Replacements in a nanobody against a YlxR domain-containing protein

Target, a YlxR domain-containing protein from unclassified Chloroflexota: MRPKHVPQRTCIACRSHDAKRGLVRVVRTTEGTVEVDETGKKNGRGAYLCRYRDCWEAGVARKALDNALKLQIDPESRARLKSYGESLPERSAADVEE

Starting nanobody, numbered sequentially along the chain: QVQLQESGGGLVQAGGSLRLSCAAAGRTSDINDVGWFRQAPGKEREFVGTMFLRLDAPYYADSVKGRFIISRDNAKNTVYLQMNSLKPEDTAVYYCAAEVNSDASRRRYQYWGQGTQVTVSS

A model of the two together, with the target as the first chain:
Amino acid sequence: MRPKHVPQRTCIACRSHDAKRGLVRVVRTTEGTVEVDETGKKNGRGAYLCRYRDCWEAGVARKALDNALKLQIDPESRARLKSYGESLPERSAADVEE
Amino acid sequence: QVQLQESGGGLVQAGGSLRLSCAAAGRTSDINDVGWFRQAPGKEREFVGTMFLRLDAPYYADSVKGRFIISRDNAKNTVYLQMNSLKPEDTAVYYCAAEVNSDASRRRYQYWGQGTQVTVSS
Repeated sequence: MRPKHVPQRTCIACRSHDAKRGLVRVVRTTEGTVEVDETGKKNGRGAYLCRYRDCWEAGVARKALDNALKLQIDPESRARLKSYGESLPERSAADVEE
Repeated sequence: QVQLQESGGGLVQAGGSLRLSCAAAGRTSDINDVGWFRQAPGKEREFVGTMFLRLDAPYYADSVKGRFIISRDNAKNTVYLQMNSLKPEDTAVYYCAAEVNSDASRRRYQYWGQGTQVTVSS
């Protein structure tokens, strides 16, 4: 009997399944707003990004996040997502080694 | 499996420019991003930036932003690091590294080149 299937969270930028600092969910709520979902429990369509500045900058600045959430993200939400990403740590050599 | 080789290092005057190449071979279709790191003598290895291949989007660490440009040539399986306005502080061995998707790994960069020396003189 093979293991029960468990959906894997994958960063839309770097495709990592299990980043050292974890993945952060971004949700399109049922009301159509786009926000960070720290707990991962909000209802709606979600996408994941590593808790690193590089993944967030690339994912938010490009259409990758819009495509994953299936909407054009409004300018105010995009600004808040960019601001959240700017608060995240930069990758270091220690973060890429185990 | 993937093999990486950096080239293009050398000696350059401060204010000058240099372009590094990271040539990839092997299962190159499995590469998600190609990152650049550097290590100066006596210092820890420092992240410089990365190219997210599926997004065709570069990212730069603050220390090099505005001076370095990461680009790619898909036909040659090569990522470039164009280094402009070089400073003595940029002197280091530069490494490229590839992230390949792996279900069992927490490590982002599994494959590394052997490095190329960049020396910036005053």

All structures and binding changes here are computed by a predictive model, not measured.

Round 1. Q: Is the nanobody a worse binder after replacing its Tyr59 with Arg? A: Yes, it is predicted to bind far worse. Tyr59, in CDR2, lies against the target's Arg53, Asp54, Glu57 and Glu90 and hydrogen-bonds to Glu90. Arg might seem suited to so acidic a patch, but the model finds no reliable binding mode, suggesting that charge cannot stand in for the ring. Tyr59 stays.

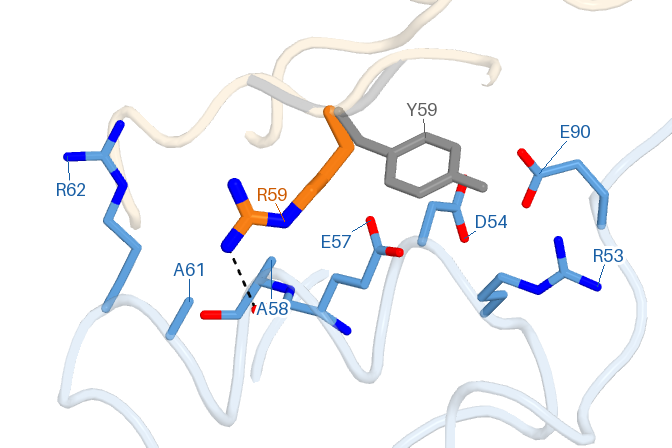
Tyr59 to Arg near target Arg53, Asp54, Glu57 and Glu90, with the old side chain gray, the new one orange and target residues blue. Throughout, dashed lines are the polar contacts of just the one model drawn; the text follows the consensus of the predictions, so the two can differ.

Round 2. Q: Is binding enhanced by Ala57 to Tyr, Ala104 to Gly and Arg108 to Glu? A: No, predicted binding is greatly diminished. In the parent sequence, CDR2's Ala57 touches target Arg62, while in CDR3 Ala104 has no lasting partner and Arg108 forms a salt bridge with target Asp54. Glu could repel that aspartate, but the variant's placement is uncertain and no replacement is tested alone. All are dropped.

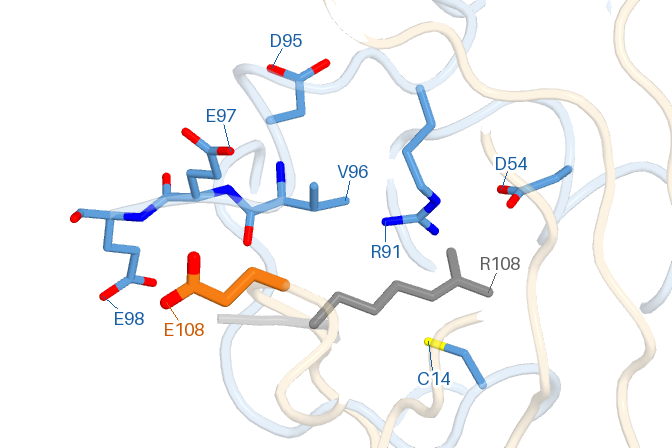
Arg108 to Glu, overlaid on the parent's pose near target Asp54 and Arg91.

Round 3. Q: Is the binder improved by Arg107 to Ala? A: It appears not; predicted binding worsens. Arg107, in CDR3, rests against Glu98 at the target's acidic end, and without it the nanobody is not placed reliably. A long, positive side chain probably suits that stretch better than a methyl group, and Arg107 remains.

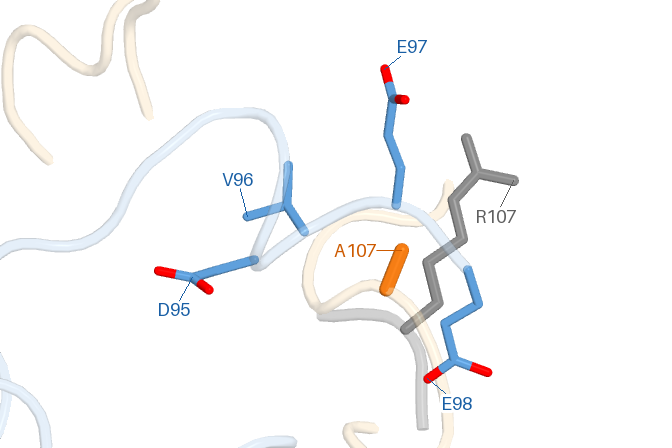
Arg107 to Ala, overlaid on the parent's pose near target Glu97 and Glu98.

Round 4. Q: Imagine the parent sequence changed only by Ala57 to Pro. How would its affinity compare? A: Much lower affinity is expected. Ala57 touches target Arg62, which also shares a backbone hydrogen bond with the binder's Asp56. Proline restricts the backbone and may distort this part of CDR2, though there is no dependable structure to confirm it. Ala57 stays.

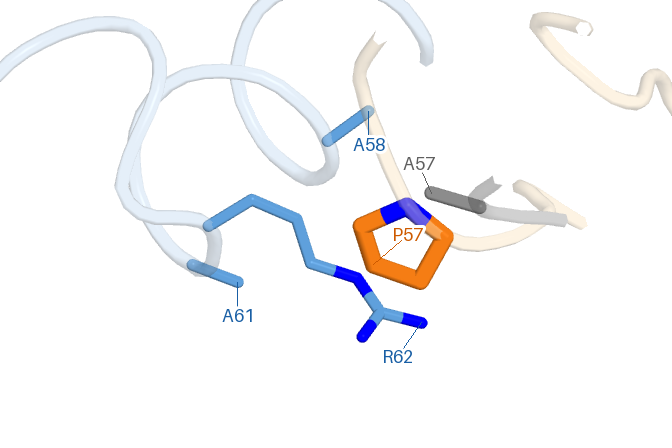
Ala57 to Pro, overlaid on the parent's pose near target Ala58, Ala61 and Arg62.

Round 5. Q: Is binding worse or better with Asn32 to Lys, Asp103 to Asn and Arg107 to Tyr? A: Far worse, by prediction. In the parent sequence, CDR1's Asn32 hydrogen-bonds to the backbone of target Cys14, CDR3's Asp103 hydrogen-bonds to target His17, and Arg107 meets target Glu98. Any of these could be disturbed, but the new complex is too uncertain to say which. None of the replacements is kept.

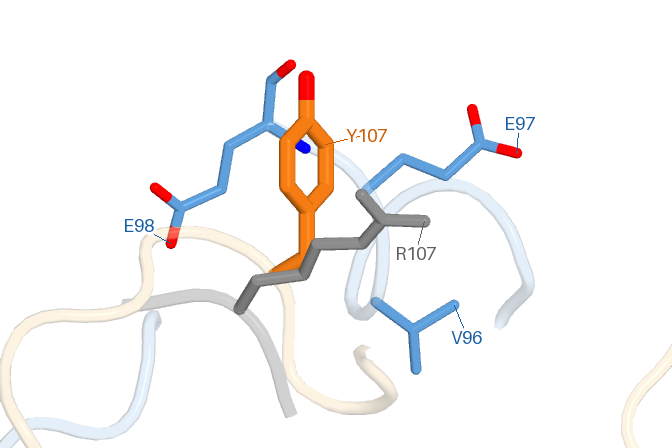
Arg107 to Tyr, overlaid on the parent's pose near target Val96, Glu97 and Glu98.

Round 6. Q: Is the nanobody a worse binder after Leu55 to Ala, Tyr59 to Glu and Arg106 to Trp? A: Yes, its modelled binding is far worse. CDR2's Leu55 covers target Ala13, Ala58 and Ala64, whereas CDR3's Arg106 only grazes target Lys20. The variant has no clear placement. Shrinking the leucine and bringing Glu59 near the target's acids are both plausible causes. The parent sequence stands.

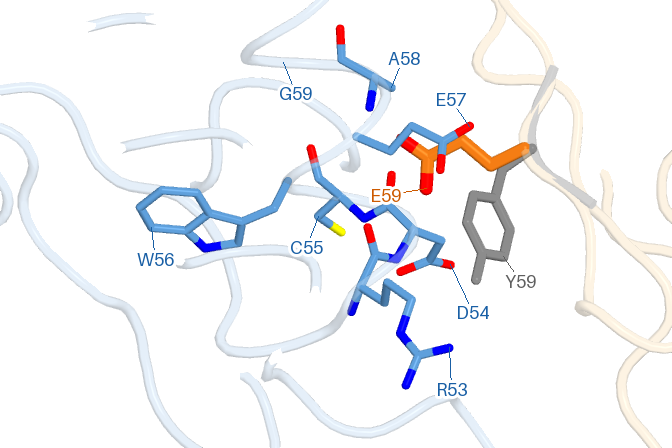
Tyr59 to Glu, overlaid on the parent's pose near target Arg53, Asp54 and Glu57.

Round 7. Q: Is binding enhanced by Tyr59 to Asp, Arg108 to Asp and Tyr109 to Leu? A: No, computed binding is sharply diminished. The binder's Tyr59 and Arg108 both contact target Asp54, and CDR3's Tyr109 leans on target Val96. Adding acids around Asp54 is probably repulsive, although no trustworthy complex emerges and the effects cannot be separated. The set is discarded.

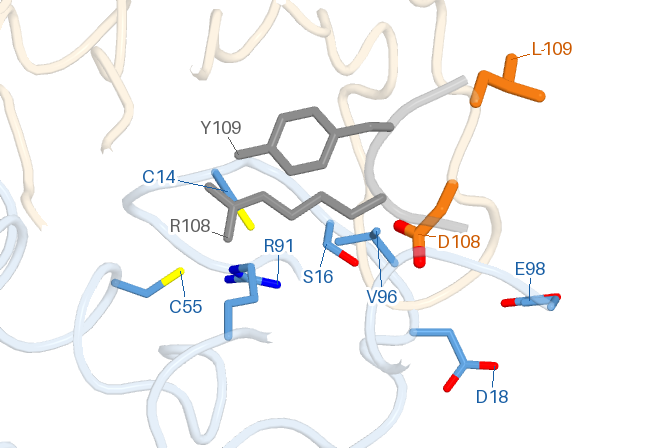
Arg108 to Asp and Tyr109 to Leu, overlaid on the parent's pose near target Arg91 and Val96.

Round 8. Q: Is the binder improved by Asn32 to Asp? A: It appears not; predicted binding worsens greatly. Asn32 sits against target Cys14 and Arg15, hydrogen-bonding to the Cys14 backbone. Asp has nearly the same shape, yet leaves the binding mode unresolved. Its charge, or its lack of an amide hydrogen to donate, may be responsible. Asn32 is retained.

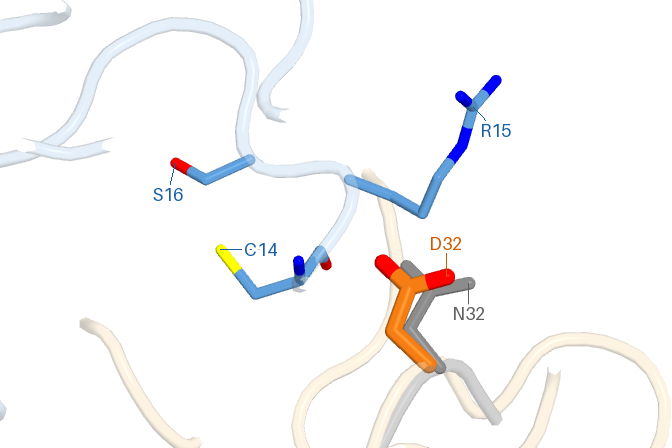
Asn32 to Asp, overlaid on the parent's pose near target Cys14, Arg15 and Ser16.

Round 9. Q: Imagine the parent sequence with Phe52 to Val, Ala57 to Asp and Asn101 to Tyr. How would its affinity compare? A: Far lower affinity is predicted. CDR2's Phe52 spans target Ala13, Cys14, Asp54, Cys55 and Ala58, Ala57 touches target Arg62, and CDR3's Asn101 hydrogen-bonds to target His17. Val may leave the ring's space unfilled, but with several changes and no reliable structure, the cause stays open. None carries forward.

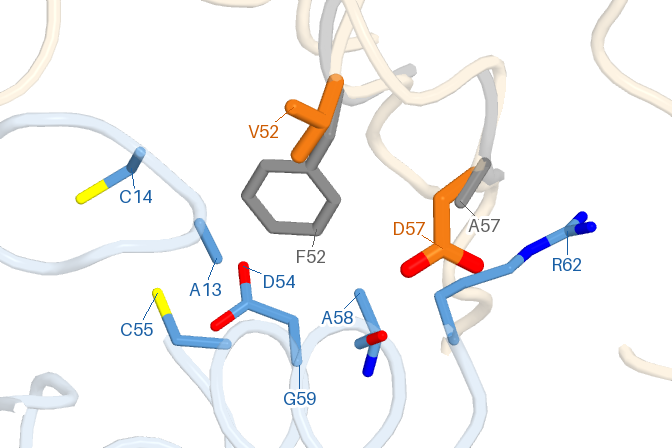
Phe52 to Val and Ala57 to Asp, overlaid on the parent's pose near target Cys14, Cys55 and Arg62.

Round 10. Q: Is binding worse or better with Asp33 to Thr? A: Better, by prediction. Asp33, in CDR1, only brushes target Cys14, whereas Thr settles against it. A neutral side chain with a methyl group probably suits the cysteine better than a carboxylate does. The gain comes despite lost hydrogen bonds from binder Asn32 to the Cys14 backbone and from binder Asn101 to target His17. Thr33 joins the parent sequence.

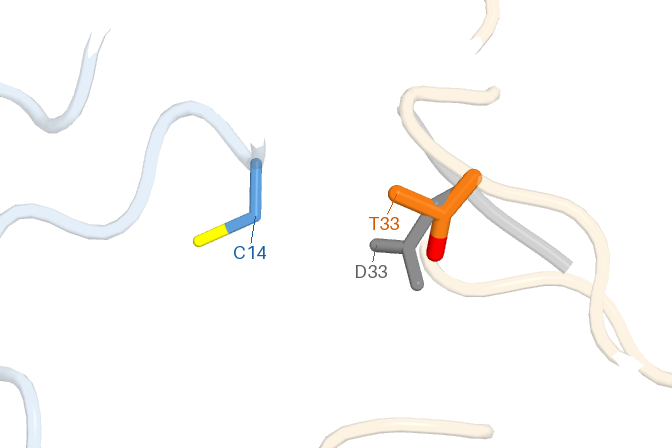
Asp33 to Thr beside target Cys14.

Round 11. Q: Is the nanobody a worse binder after Arg106 to Thr? A: No, it is predicted to bind about the same. This CDR3 arginine now just skims target Glu98, and Thr has no consistent partner, so the position seems peripheral. The binder's Arg108 also stops resting on target Arg91, without evident cost. The parent sequence keeps Arg106.

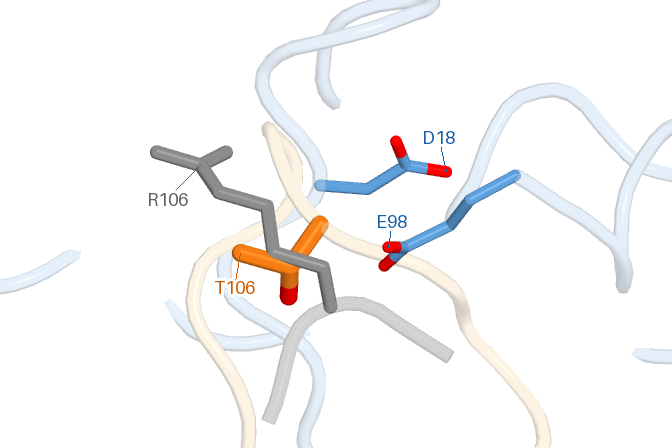
Arg106 to Thr with target Asp18 and Glu98.

Round 12. Q: Is binding enhanced by Phe52 to Asn? A: No, modelled binding is greatly diminished. The Phe52 ring covers a largely nonpolar target patch made of Ala13, Cys14, Asp54, Cys55 and Ala58. Asn gives no convincing complex, probably because it is too small and polar for that surface. Phe52 stays.

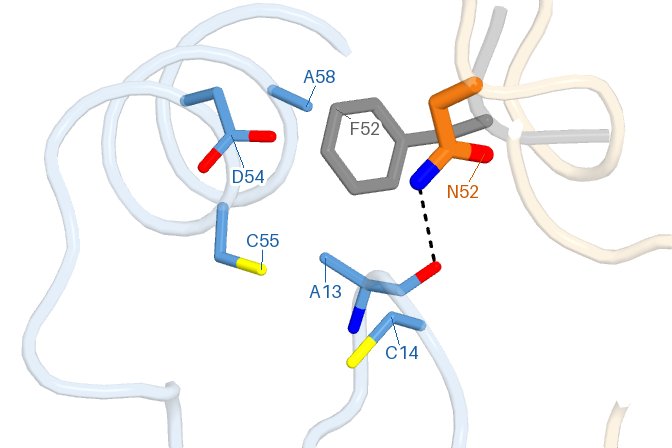
Phe52 to Asn among target Ala13, Cys14, Asp54, Cys55 and Ala58.

Round 13. Q: Is the binder improved by Phe52 to Arg? A: It appears not; predicted binding falls steeply. Arg could in principle pair with target Asp54, but the model cannot settle on a placement. Burying a charge among the alanines and cysteines that Phe covers is likely costly. The replacement is dropped.

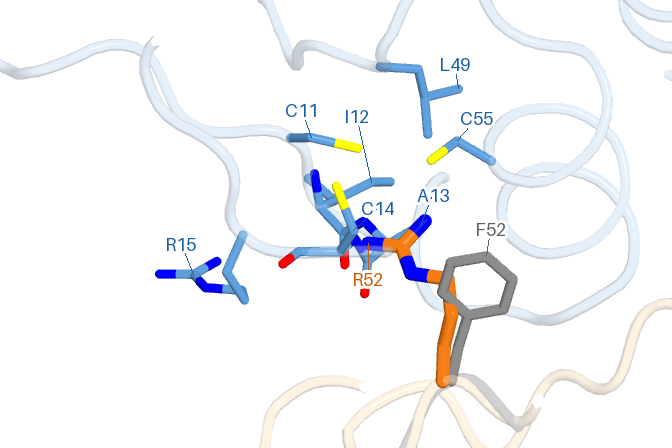
Phe52 to Arg, overlaid on the parent's pose near target Ala13, Cys14 and Cys55.

Round 14. Q: Imagine the parent sequence changed only by Phe52 to Trp. How would its affinity compare? A: Much lower affinity is expected. Trp is aromatic too, yet no dependable arrangement replaces the fit of Phe against target Cys14 and Cys55. The larger ring system may simply lack room, and it is not adopted.

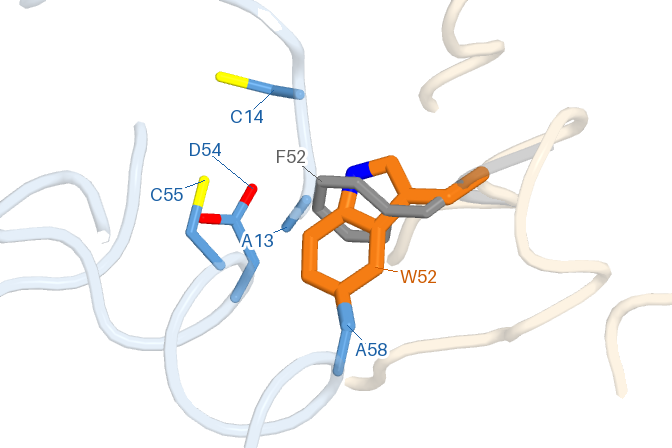
Phe52 to Trp among target Ala13, Cys14, Asp54, Cys55 and Ala58.

Round 15. Q: Is binding worse or better with Phe52 to Leu? A: Worse, by prediction, though less severely than with Asn, Arg or Trp. Leu keeps target Asp54 and Cys55 but loses Ala13, Cys14 and Ala58. The binder's Asn32 regains its hydrogen bond to the Cys14 backbone, while Asn32, Thr33 and Arg107 lose packing against target Arg15, Cys14 and Glu97, respectively. Hydrophobicity seems to do only part of the ring's job, and Phe52 remains.

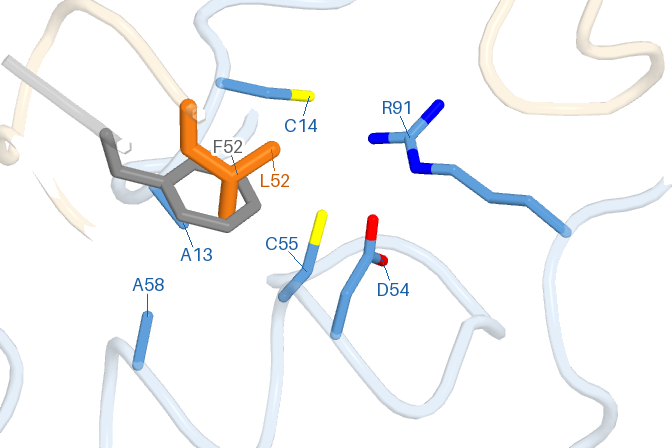
Phe52 to Leu with target Ala13, Cys14, Asp54, Cys55 and Ala58.

Round 16. Q: Is the nanobody a worse binder after Tyr59 to Glu, Ser102 to Asp and Arg108 to Phe? A: Yes, computed binding is far worse. The replacements remove the tyrosine that hydrogen-bonds to target Glu90 and the arginine that pairs with target Asp54. CDR3's Ser102 scarcely reaches target Ser16 and His17, so the other changes are likelier culprits, but the variant's contacts are uncertain. All are set aside.

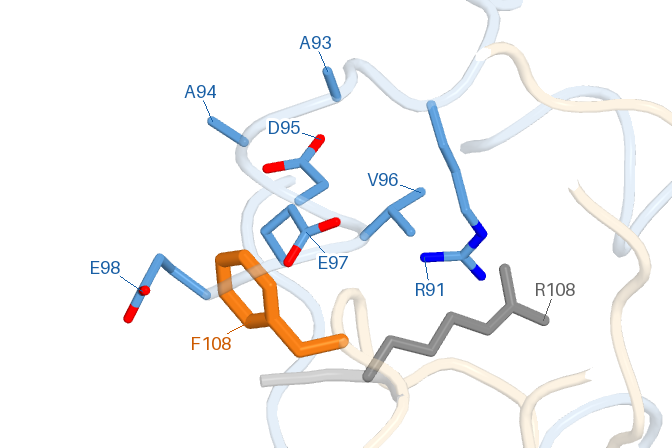
Arg108 to Phe, overlaid on the parent's pose near target Arg91 and Val96.

Round 17. Q: Is binding enhanced by Phe52 to Pro? A: No, predicted binding is greatly diminished. No clear binding mode survives. Proline probably cannot span the target surface from Ala13 to Ala58 as Phe does, and it may also bend the CDR2 backbone. The parent sequence is unchanged.

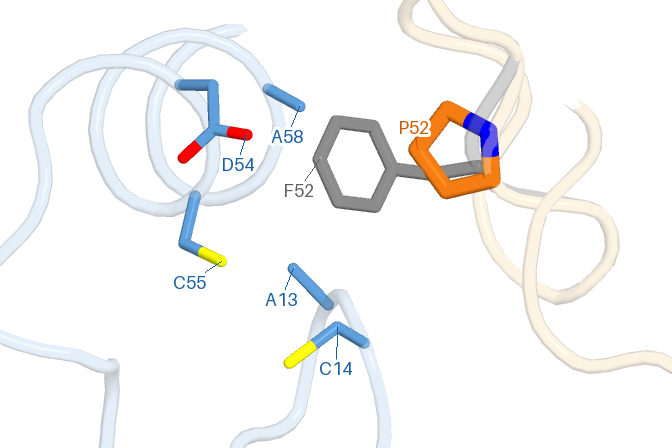
Phe52 to Pro, overlaid on the parent's pose near target Ala13, Cys14, Cys55 and Ala58.

Round 18. Q: Is the binder improved by Tyr59 to His? A: It appears so; predicted binding strengthens. His still lies against target Arg53 and Asp54 and hydrogen-bonds to Glu90, and it adds a hydrogen bond to target Glu57. Its smaller ring, with two nitrogens, may be better placed to serve both glutamates. Elsewhere, binder Thr50 meets target Asp54, while binder Tyr109 leaves target Val96. His59 is carried forward alongside Thr33.

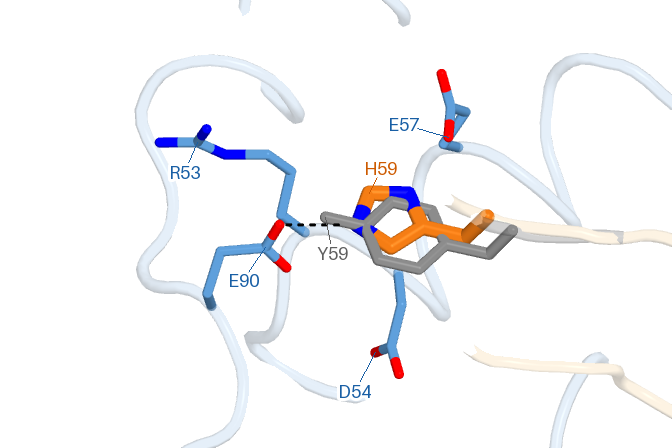
Tyr59 to His with target Arg53, Asp54, Glu57 and Glu90.

Round 19. Q: Imagine the parent sequence with Ala57 to Tyr, Pro58 to Ala and Asp103 to Ser. How would its affinity compare? A: Higher affinity is predicted. Where binder Ala57 touches target Ala58 and Arg62, Tyr also reaches target Ala61 and hydrogen-bonds to target Glu57. Binder position 58, in CDR2, stays marginal, grazing Glu57 instead of Arg62. Asp103 by now only skims target Ser16 and His17, whereas Ser hydrogen-bonds to the His17 backbone. Binder Leu55 gains a backbone hydrogen bond to target Arg62, and binder Arg54 parts from target Arg15, perhaps easing repulsion. All three replacements are kept, but none earns sole credit; Tyr57 also appears in the unsuccessful round 2 combination.

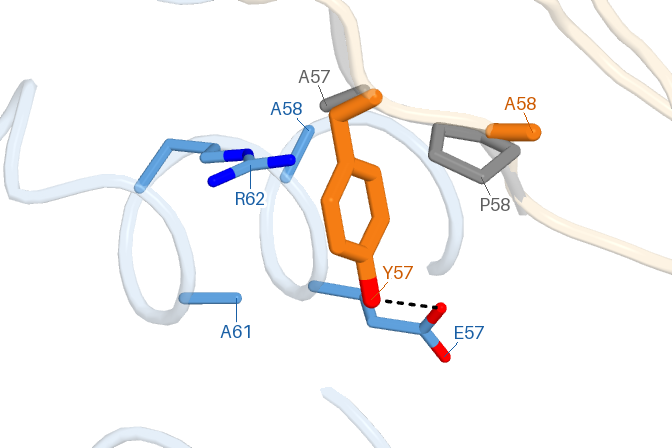
Ala57 to Tyr and Pro58 to Ala with target Glu57, Ala58, Ala61 and Arg62.

The best design carries Thr33, Tyr57, Ala58, His59 and Ser103, has a confidently modelled interface, and is predicted to bind far better than the start: QVQLQESGGGLVQAGGSLRLSCAAAGRTSDINTVGWFRQAPGKEREFVGTMFLRLDYAHYADSVKGRFIISRDNAKNTVYLQMNSLKPEDTAVYYCAAEVNSSASRRRYQYWGQGTQVTVSS

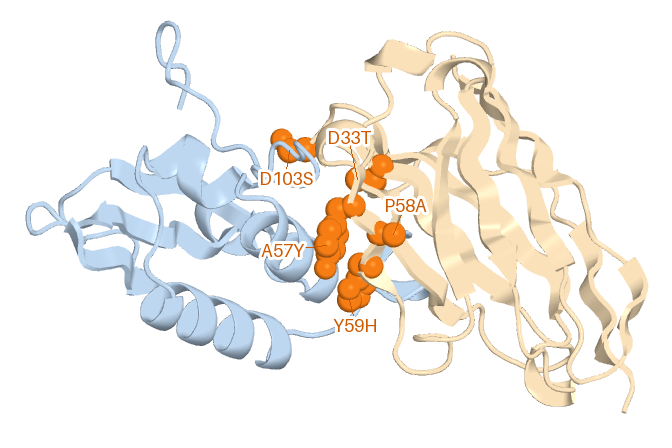
The final complex, with the target pale blue, the binder pale orange and side chains that differ from the start as orange spheres.

The predictions favor an interface built around CDR2. Binder position 52 prefers Phe on the target's alanine and cysteine patch: Leu is worse, and Asn, Arg, Trp and Pro are far worse. Position 59 favors a hydrogen-bonding ring near target Glu57 and Glu90, with His ahead of Tyr. In CDR1, neutral Asn32 and Thr33 suit the surroundings of target Cys14 better than Asp at either position, and in CDR3, Arg107 does better than Ala beside the target's acidic end.

Support for the binder's hydrophobic Leu55, aromatic Tyr57, small polar Ser103 and positive Arg108 comes only from contacts and combined replacements. The predictions argue against Pro at 57 and Arg at 59 and, less certainly, against acids at 59 or 108, close to target Asp54.